# Fitting a minibinder to ribosomal protein eS24

A binder at this site on small ribosomal subunit protein eS24, from Caldisphaera, faces two kinds of chemistry at once. Leucines and tyrosines offer greasy surface, while lysines, arginines and glutamates beside them carry charges that are costly to bury unpaired.

Target sequence: MSKKINIDNDVYLEVLDEKENKLLERLEVYGIVHHELKSTPSRITLRKILSQAYSKDISQIFVKSIKTSYGQGISNVHIHIYNTPEFAKKYELKYIVDRNGGYTLEG

The starting design, a 79-residue minibinder: QLLSKKDEAKVQFMMDNFPKYYNKSKSMFESQGGDDEEAMKAFMLRFLRNEAIKLGLSKMAIEIGLTLFEDNIDYMQDQ

Computed backbone of the complex, before any changes:
Amino acid sequence: MSKKINIDNDVYLEVLDEKENKLLERLEVYGIVHHELKSTPSRITLRKILSQAYSKDISQIFVKSIKTSYGQGISNVHIHIYNTPEFAKKYELKYIVDRNGGYTLEG
Amino acid sequence: QLLSKKDEAKVQFMMDNFPKYYNKSKSMFESQGGDDEEAMKAFMLRFLRNEAIKLGLSKMAIEIGLTLFEDNIDYMQDQ
């Protein structure tokens, strides 16, 4: 049974699978964002929502990929959630960190 | 998993040279007539495993390095 995480009115993440990668000390989260008639949520928005849902600091959460289906209001997502901020700094690729707005969100 | 400083340096060396390994393995795969993205990724990872063995990475360091390399290949194919 898939888990549902609300993002906004009528926008939600359906978690399809969670795979633990013990070598990198991170959780691989695969899912579908449903956003019919709305824009694809930003990586930063997803990181904030997932921080609350998984009880992890934002610096531990990165959206590896978000791929929106052509003409559809759904997006496939692959997310990295590290066990600690230290492992995120050790293993997350700079490209992914940069696309996600850095380790921490500056306000 | 924690790597020794020696293994960390070797993994970093391979990651610093990612474009070289990516382009070389891509060229090799295509010269054999390959055009499938998933087959290409599998070929690239086998190539990288052999390079990591040549550099003397421990078994654990190889698996960590290949996972990081796979993430990078996925990123490149999605651009």
């Amino acid at each position: 049974m898939s888990k549902k995480i609300n993002i906004d009115n009528d926008v939600y993440l359906e978690v399809l699978d969670e795979k633990e990668n013990k070598l990198l000390e991170r959780l691989e989260v695969y899912g579908i964002v449903h956003h019919e008639l709305k824009s694809t949520p930003s990586r930063i928005t997803l990181r904030k929502i997932l921080s609350q849902a998984y009880s992890k600091d934002i610096s531990q959460i990165f959206v590896k990929s978000i791929k929106t289906s052509y003409g559809q209001g759904i997006s496939n997502v692959h997310i990295h959630i590290y066990n600690t901020p230290e492992f995120a700094k050790k293993y997350e690729l700079k490209y992914i960190v940069d696309r996600n707005g850095g380790y921490t969100l500056e306000g | 998993q924690l790597l020794s400083k020696k293994d960390e340096a070797k993994v970093q060396f391979m990651m610093d040279n990612f474009p070289k390994y990516y382009n070389k393995s891509k060229s090799m795969f295509e010269s054999q007539g390959g055009d499938d993205e998933e087959a290409m990724k599998a070929f690239m990872l086998r190539f990288l495993r052999n390079e990591a063995i040549k550099l003397g990475l421990s078994k654990m360091a190889i698996e960590i390095g290949l996972t990081l390399f796979e993430d990078n290949i996925d990123y490149m194919q999605d651009q």

Every structure and change in binding described here is predicted, not measured. Each variant is compared with the working design, the best so far, and all replacements are in the binder.

## 1. Positions 8 and 68

Q: Which binds more strongly, Glu8→Gln/Leu68→Phe or the working design?

A: The working design is predicted to be far stronger. Its Glu8, in helix 1, forms a salt bridge with target Lys90, and Leu68, in helix 3, rests against target Tyr91. The variant has no reliable modelled placement. Lost charge, added bulk or both could be responsible.

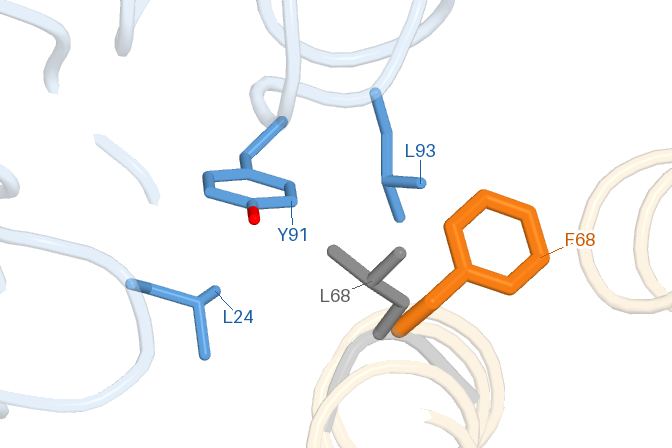
Leu68→Phe, overlaid on the earlier design's pose near target Leu24, Tyr91 and Leu93, with the old side chain gray, the new one orange and target residues blue. Dashes in these pictures mark polar contacts in a single prediction; a bond that most other predictions lack is treated as absent in the text.

## 2. Positions 1 and 8

Q: Is Gln1→Asp/Glu8→Lys a favourable change?

A: No, it is predicted to be highly unfavourable. Gln1, in a loop, lies against target Leu23 and makes backbone hydrogen bonds to it and to target Tyr91. Lys8 would put a positive charge opposite target Lys90. Repulsion is plausible, but the variant's position is uncertain and Asp1 may share the blame.

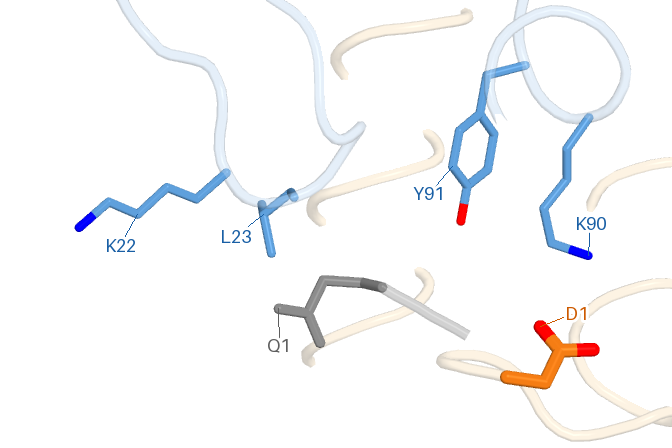
Gln1→Asp, overlaid on the earlier design's pose near target Lys22, Leu23 and Tyr91.

## 3. Position 67

Q: Does Thr67→Lys help or hurt?

A: It hurts predicted binding badly. Thr67, in helix 3, sits against target Leu24, and no dependable arrangement emerges with lysine. A long, positive side chain probably suits neither that leucine nor nearby target Arg26.

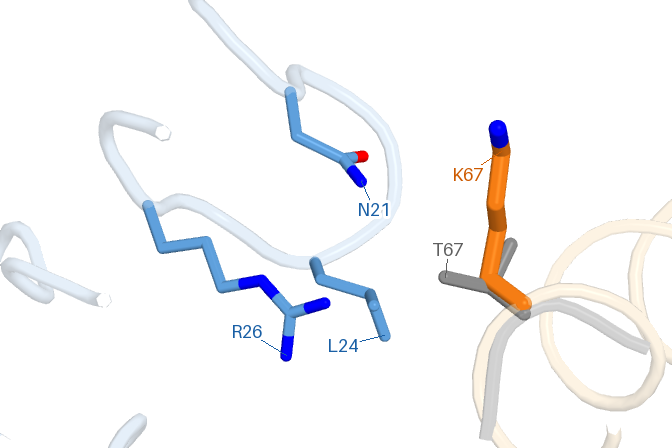
Thr67→Lys beside target Asn21, Leu24 and Arg26.

## 4. Positions 71, 78 and 79

Q: Is Asp71→Phe/Asp78→Glu/Gln79→Leu a gain or a loss?

A: Seemingly a large loss in predicted binding. Asp71, in helix 3, forms salt bridges with target Arg26 and Lys64 and touches target Leu93, though it lies near the like-charged target Glu92. Asp78 and Gln79 only graze target Lys67 and Arg99, respectively. The variant cannot be placed confidently; losing Asp71 is the likeliest cause, though it is not tested alone here.

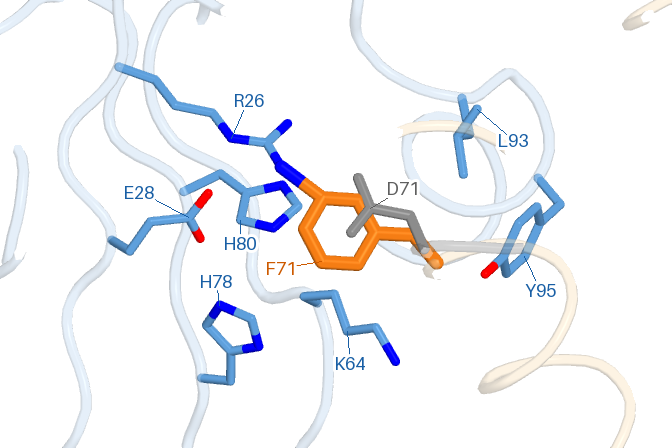
Asp71→Phe among target Arg26, Lys64, His80 and Leu93.

## 5. Position 68

Q: Is there any binding benefit from Leu68→Arg?

A: None; it is predicted to be a severe liability. Leucine gives target Tyr91 a nonpolar partner, whereas arginine yields no trustworthy complex. Burying a charge in this greasy patch is probably too costly.

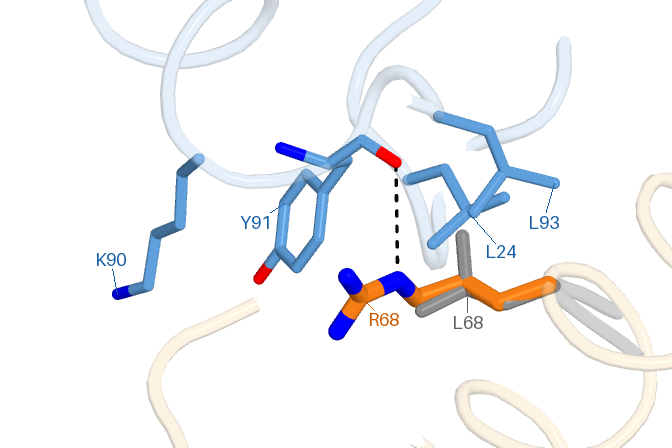
Leu68→Arg near target Leu24, Tyr91 and Leu93.

## 6. Position 71

Q: Does binding rise after Asp71→Tyr?

A: No, predicted binding falls sharply, and the docking becomes uncertain. Tyrosine is bulky and cannot replace the salt bridges to target Arg26 and Lys64. This single replacement suggests that the position needs a small acid.

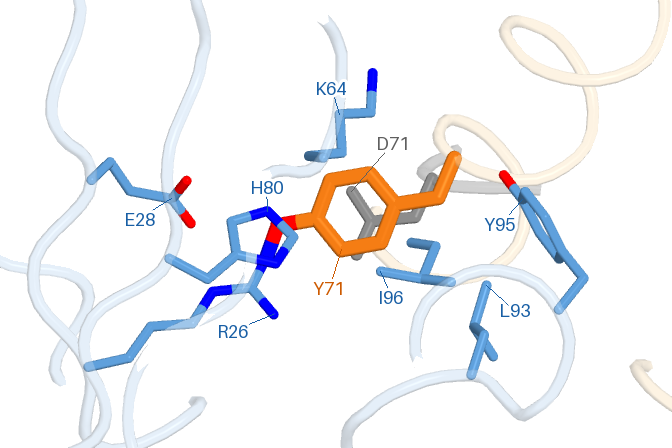
Asp71→Tyr among target Arg26, Lys64, His80 and Leu93.

## 7. Position 8

Q: Which binds more strongly, Glu8→Asp or the working design?

A: The variant appears stronger in the prediction. Both acids form a salt bridge with target Lys90, so the contacts do not explain the difference. The shorter aspartate may give up less flexibility on pairing. Asp8 joins the working design.

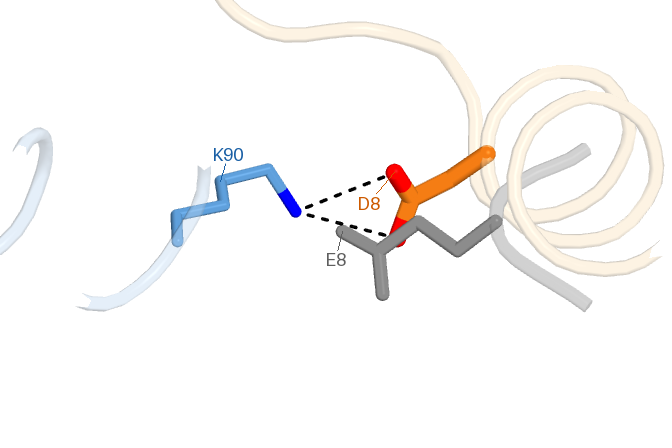
Glu8→Asp beside target Lys90.

## 8. Position 72

Q: Is Asn72→Gly a favourable change?

A: Yes, it is predicted to be highly favourable. Asn72, in helix 3, presses on target Leu93; glycine only brushes it, and binder Phe18 now meets target Tyr95. Glycine usually destabilizes a helix, but removing a polar side chain here may let the nonpolar surfaces settle closer. Gly72 is kept.

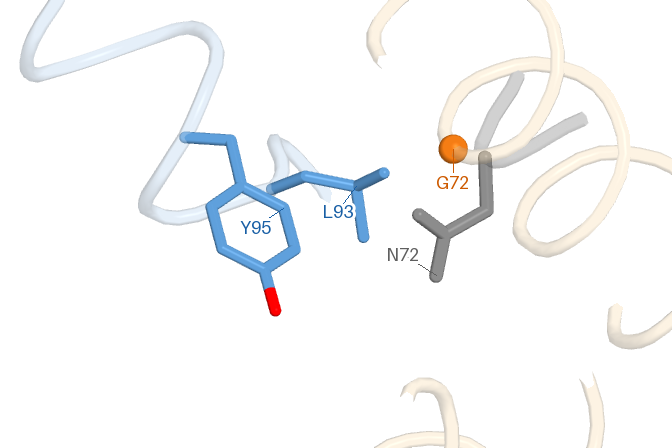
Asn72→Gly near target Leu93 and Tyr95.

## 9. Positions 1, 8 and 63

Q: Does Gln1→Lys/Asp8→Asn/Glu63→Phe help or hurt?

A: It hurts greatly in the prediction. Gln1 by now has no steady target contact, nor does Lys1. Phe63, in helix 3, covers target Leu23, which glutamate only skims. Asn8 reduces the salt bridge with target Lys90 to a hydrogen bond. That lost charge may matter most, but the effects cannot be separated.

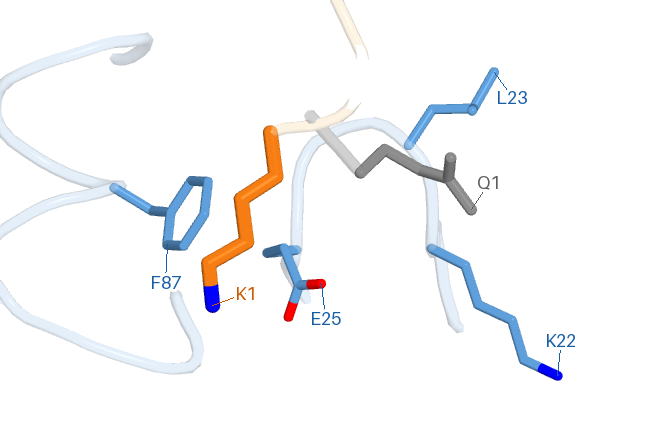
Gln1→Lys near target Lys22, Leu23 and Glu25.

## 10. Position 64

Q: Is Ile64→Met a gain or a loss?

A: A predicted loss. Both side chains reach from helix 3 to target Leu23, Leu24 and Tyr91, and binder Met15 even gains contact with target Leu93. The contacts offer no explanation, though flexible methionine may fit less well than a compact, branched residue.

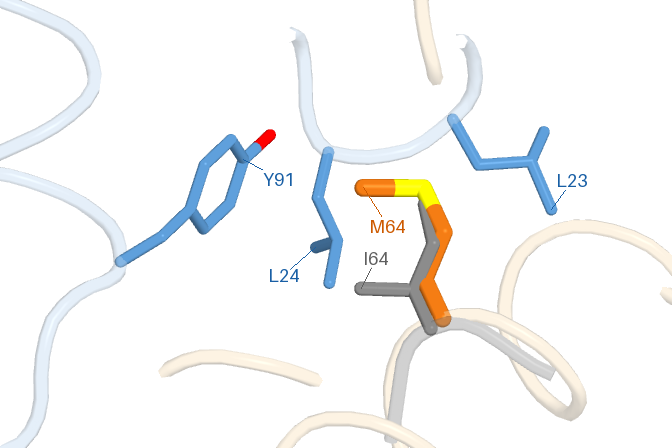
Ile64→Met against target Leu23, Leu24 and Tyr91.

## 11. Position 15

Q: Is there any binding benefit from Met15→His?

A: No, it is a predicted liability. Met15, in helix 1, lightly touches target Leu93. Histidine contacts both that leucine and target Tyr91, hydrogen-bonding to the tyrosine's backbone, while binder Asp71 loses touch with the leucine. The new bond may not repay the cost of burying a polar ring.

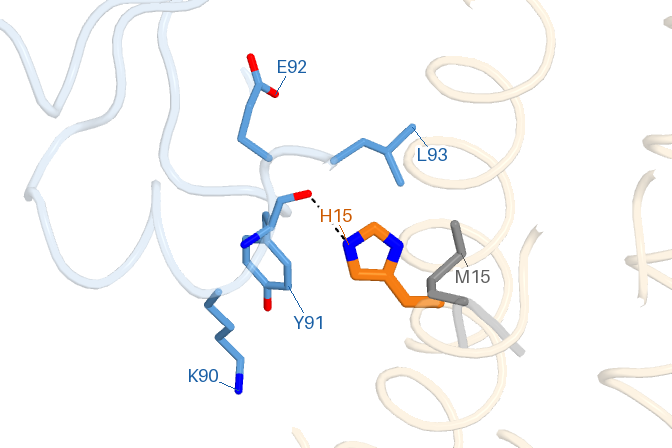
Met15→His near target Tyr91 and Leu93.

## 12. Position 68

Q: Does binding rise after Leu68→His?

A: No, it is predicted to fall steeply. Leu68 now lies against target Leu24 as well as Tyr91, and histidine leaves no convincing complex. Together with the arginine result, this suggests that the patch rejects polar side chains.

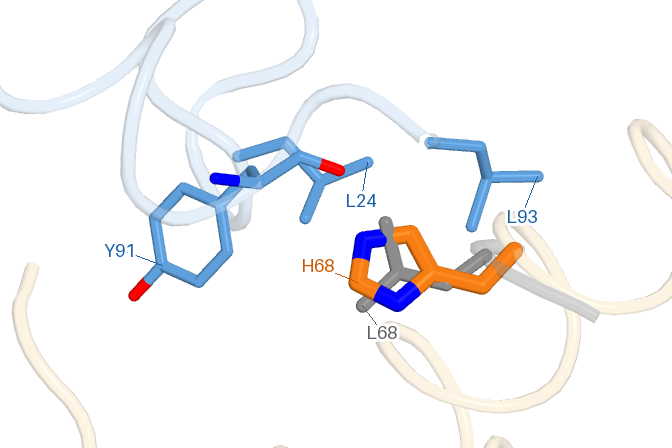
Leu68→His near target Leu24, Tyr91 and Leu93.

## 13. Positions 63, 71 and 74

Q: Which binds more strongly, Glu63→Asp/Asp71→Asn/Asp74→Asn or the working design?

A: The working design is predicted to win by far, and the variant's placement is unresolved. Glu63 has little contact with target Leu23, but Asp71 pairs with target Arg26 and Lys64, and Asp74 with the same lysine. Asparagine keeps their size and removes their charge, which points to lost salt bridges without singling out one replacement.

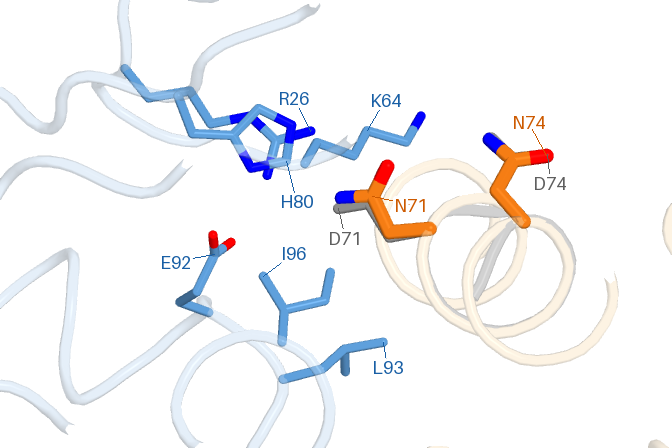
Asp71→Asn/Asp74→Asn, overlaid on the earlier design's pose near target Arg26 and Lys64.

## 14. Positions 19 and 64

Q: Is Pro19→Asp/Ile64→Val a favourable change?

A: Yes, predicted binding improves. In helix 1, Pro19 only grazes target Tyr95, whereas aspartate rests on it and forms a hydrogen bond. Val64 keeps target Tyr91 but loses Leu23 and Leu24. Binder Gln12 gains a hydrogen bond to the backbone of target Lys90, binder Tyr75 reaches target Ile96, and binder Asp71 leaves target Leu93. Either replacement could account for the gain, and both are kept.

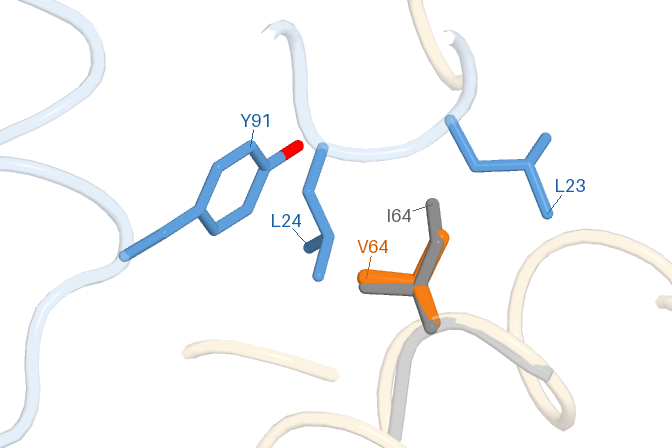
Ile64→Val near target Leu23, Leu24 and Tyr91.

## 15. Positions 1, 57 and 60

Q: Does Gln1→Tyr/Leu57→Met/Met60→Lys help or hurt?

A: It helps predicted binding. Tyr1 keeps the backbone hydrogen bond that Gln1 now makes to target Glu25, adds a backbone-to-backbone bond with target Lys22, and lies on target Leu23. Lys60, in helix 3, touches that leucine as methionine does, and loop position 57 has no steady contact either way. Binder Gln12 loses its new bond, and binder Asp19 its packing on target Tyr95. Tyr1 is a plausible but unproven source of the gain. All three replacements carry forward.

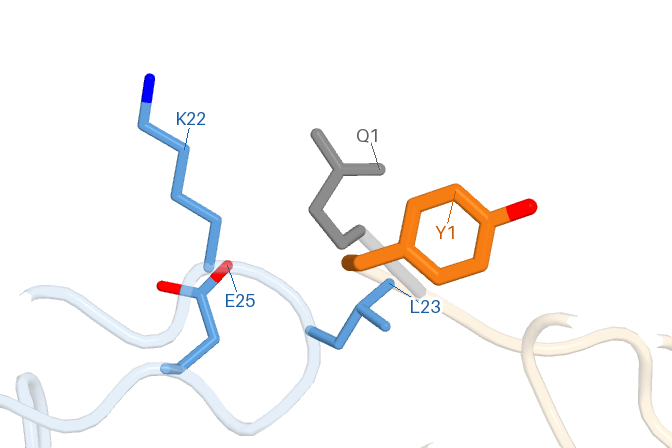
Gln1→Tyr beside target Lys22, Leu23 and Glu25.

## 16. Position 19

Q: Is Asp19→Leu a gain or a loss?

A: Seemingly neither; the prediction is about even. Leucine gives up the hydrogen bond to target Tyr95 and hardly reaches the ring. Binder Met76 also loses that tyrosine, while binder Asp71 regains target Leu93. The bond may be worth little, or the changes may offset one another. Asp19 stays.

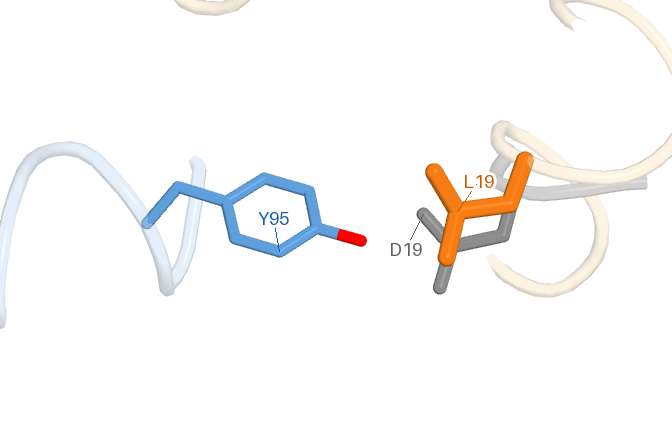
Asp19→Leu beside target Tyr95.

## What this target wants

The best design is variant 15, which carries Gln1→Tyr/Glu8→Asp/Pro19→Asp/Leu57→Met/Met60→Lys/Ile64→Val/Asn72→Gly. It is predicted to bind far better than the start, through a confidently modelled interface.

Final sequence: YLLSKKDDAKVQFMMDNFDKYYNKSKSMFESQGGDDEEAMKAFMLRFLRNEAIKLGMSKKAIEVGLTLFEDGIDYMQDQ

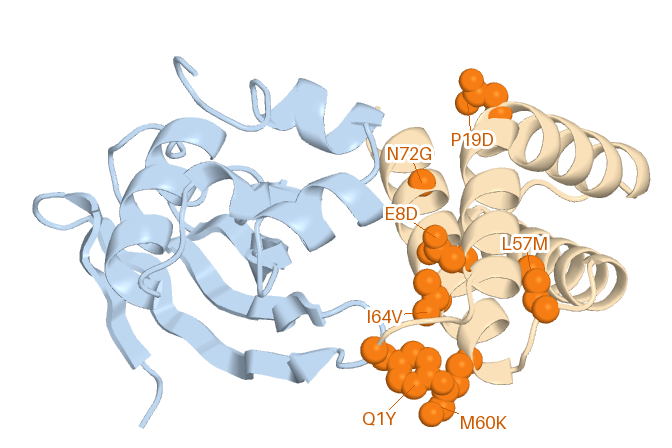
The final complex, with the target pale blue, the binder pale orange and side chains that differ from the start as orange spheres.

The predictions favor a compact, largely nonpolar face on helix 3. In the final model, binder Val64, Thr67 and Leu68 together cover target Leu23, Leu24 and Tyr91, with binder Tyr1 also lying on Leu23. Glycine at binder position 72 appears to make room for Phe18, which joins Tyr75 and Met76 against target Tyr95. Binder position 19 accepts either aspartate or leucine.

Around this face, the predictions favor acids opposite the target's positive charges: binder Asp8 at target Lys90, binder Asp71 at target Arg26 and Lys64, and binder Asp74 at that same lysine. They argue against removing those acids, although the evidence at positions 8 and 74 comes only from combined replacements. They also disfavor histidine at binder position 15, methionine at 64, lysine at 67, arginine or histidine at 68, and an aromatic ring at 71.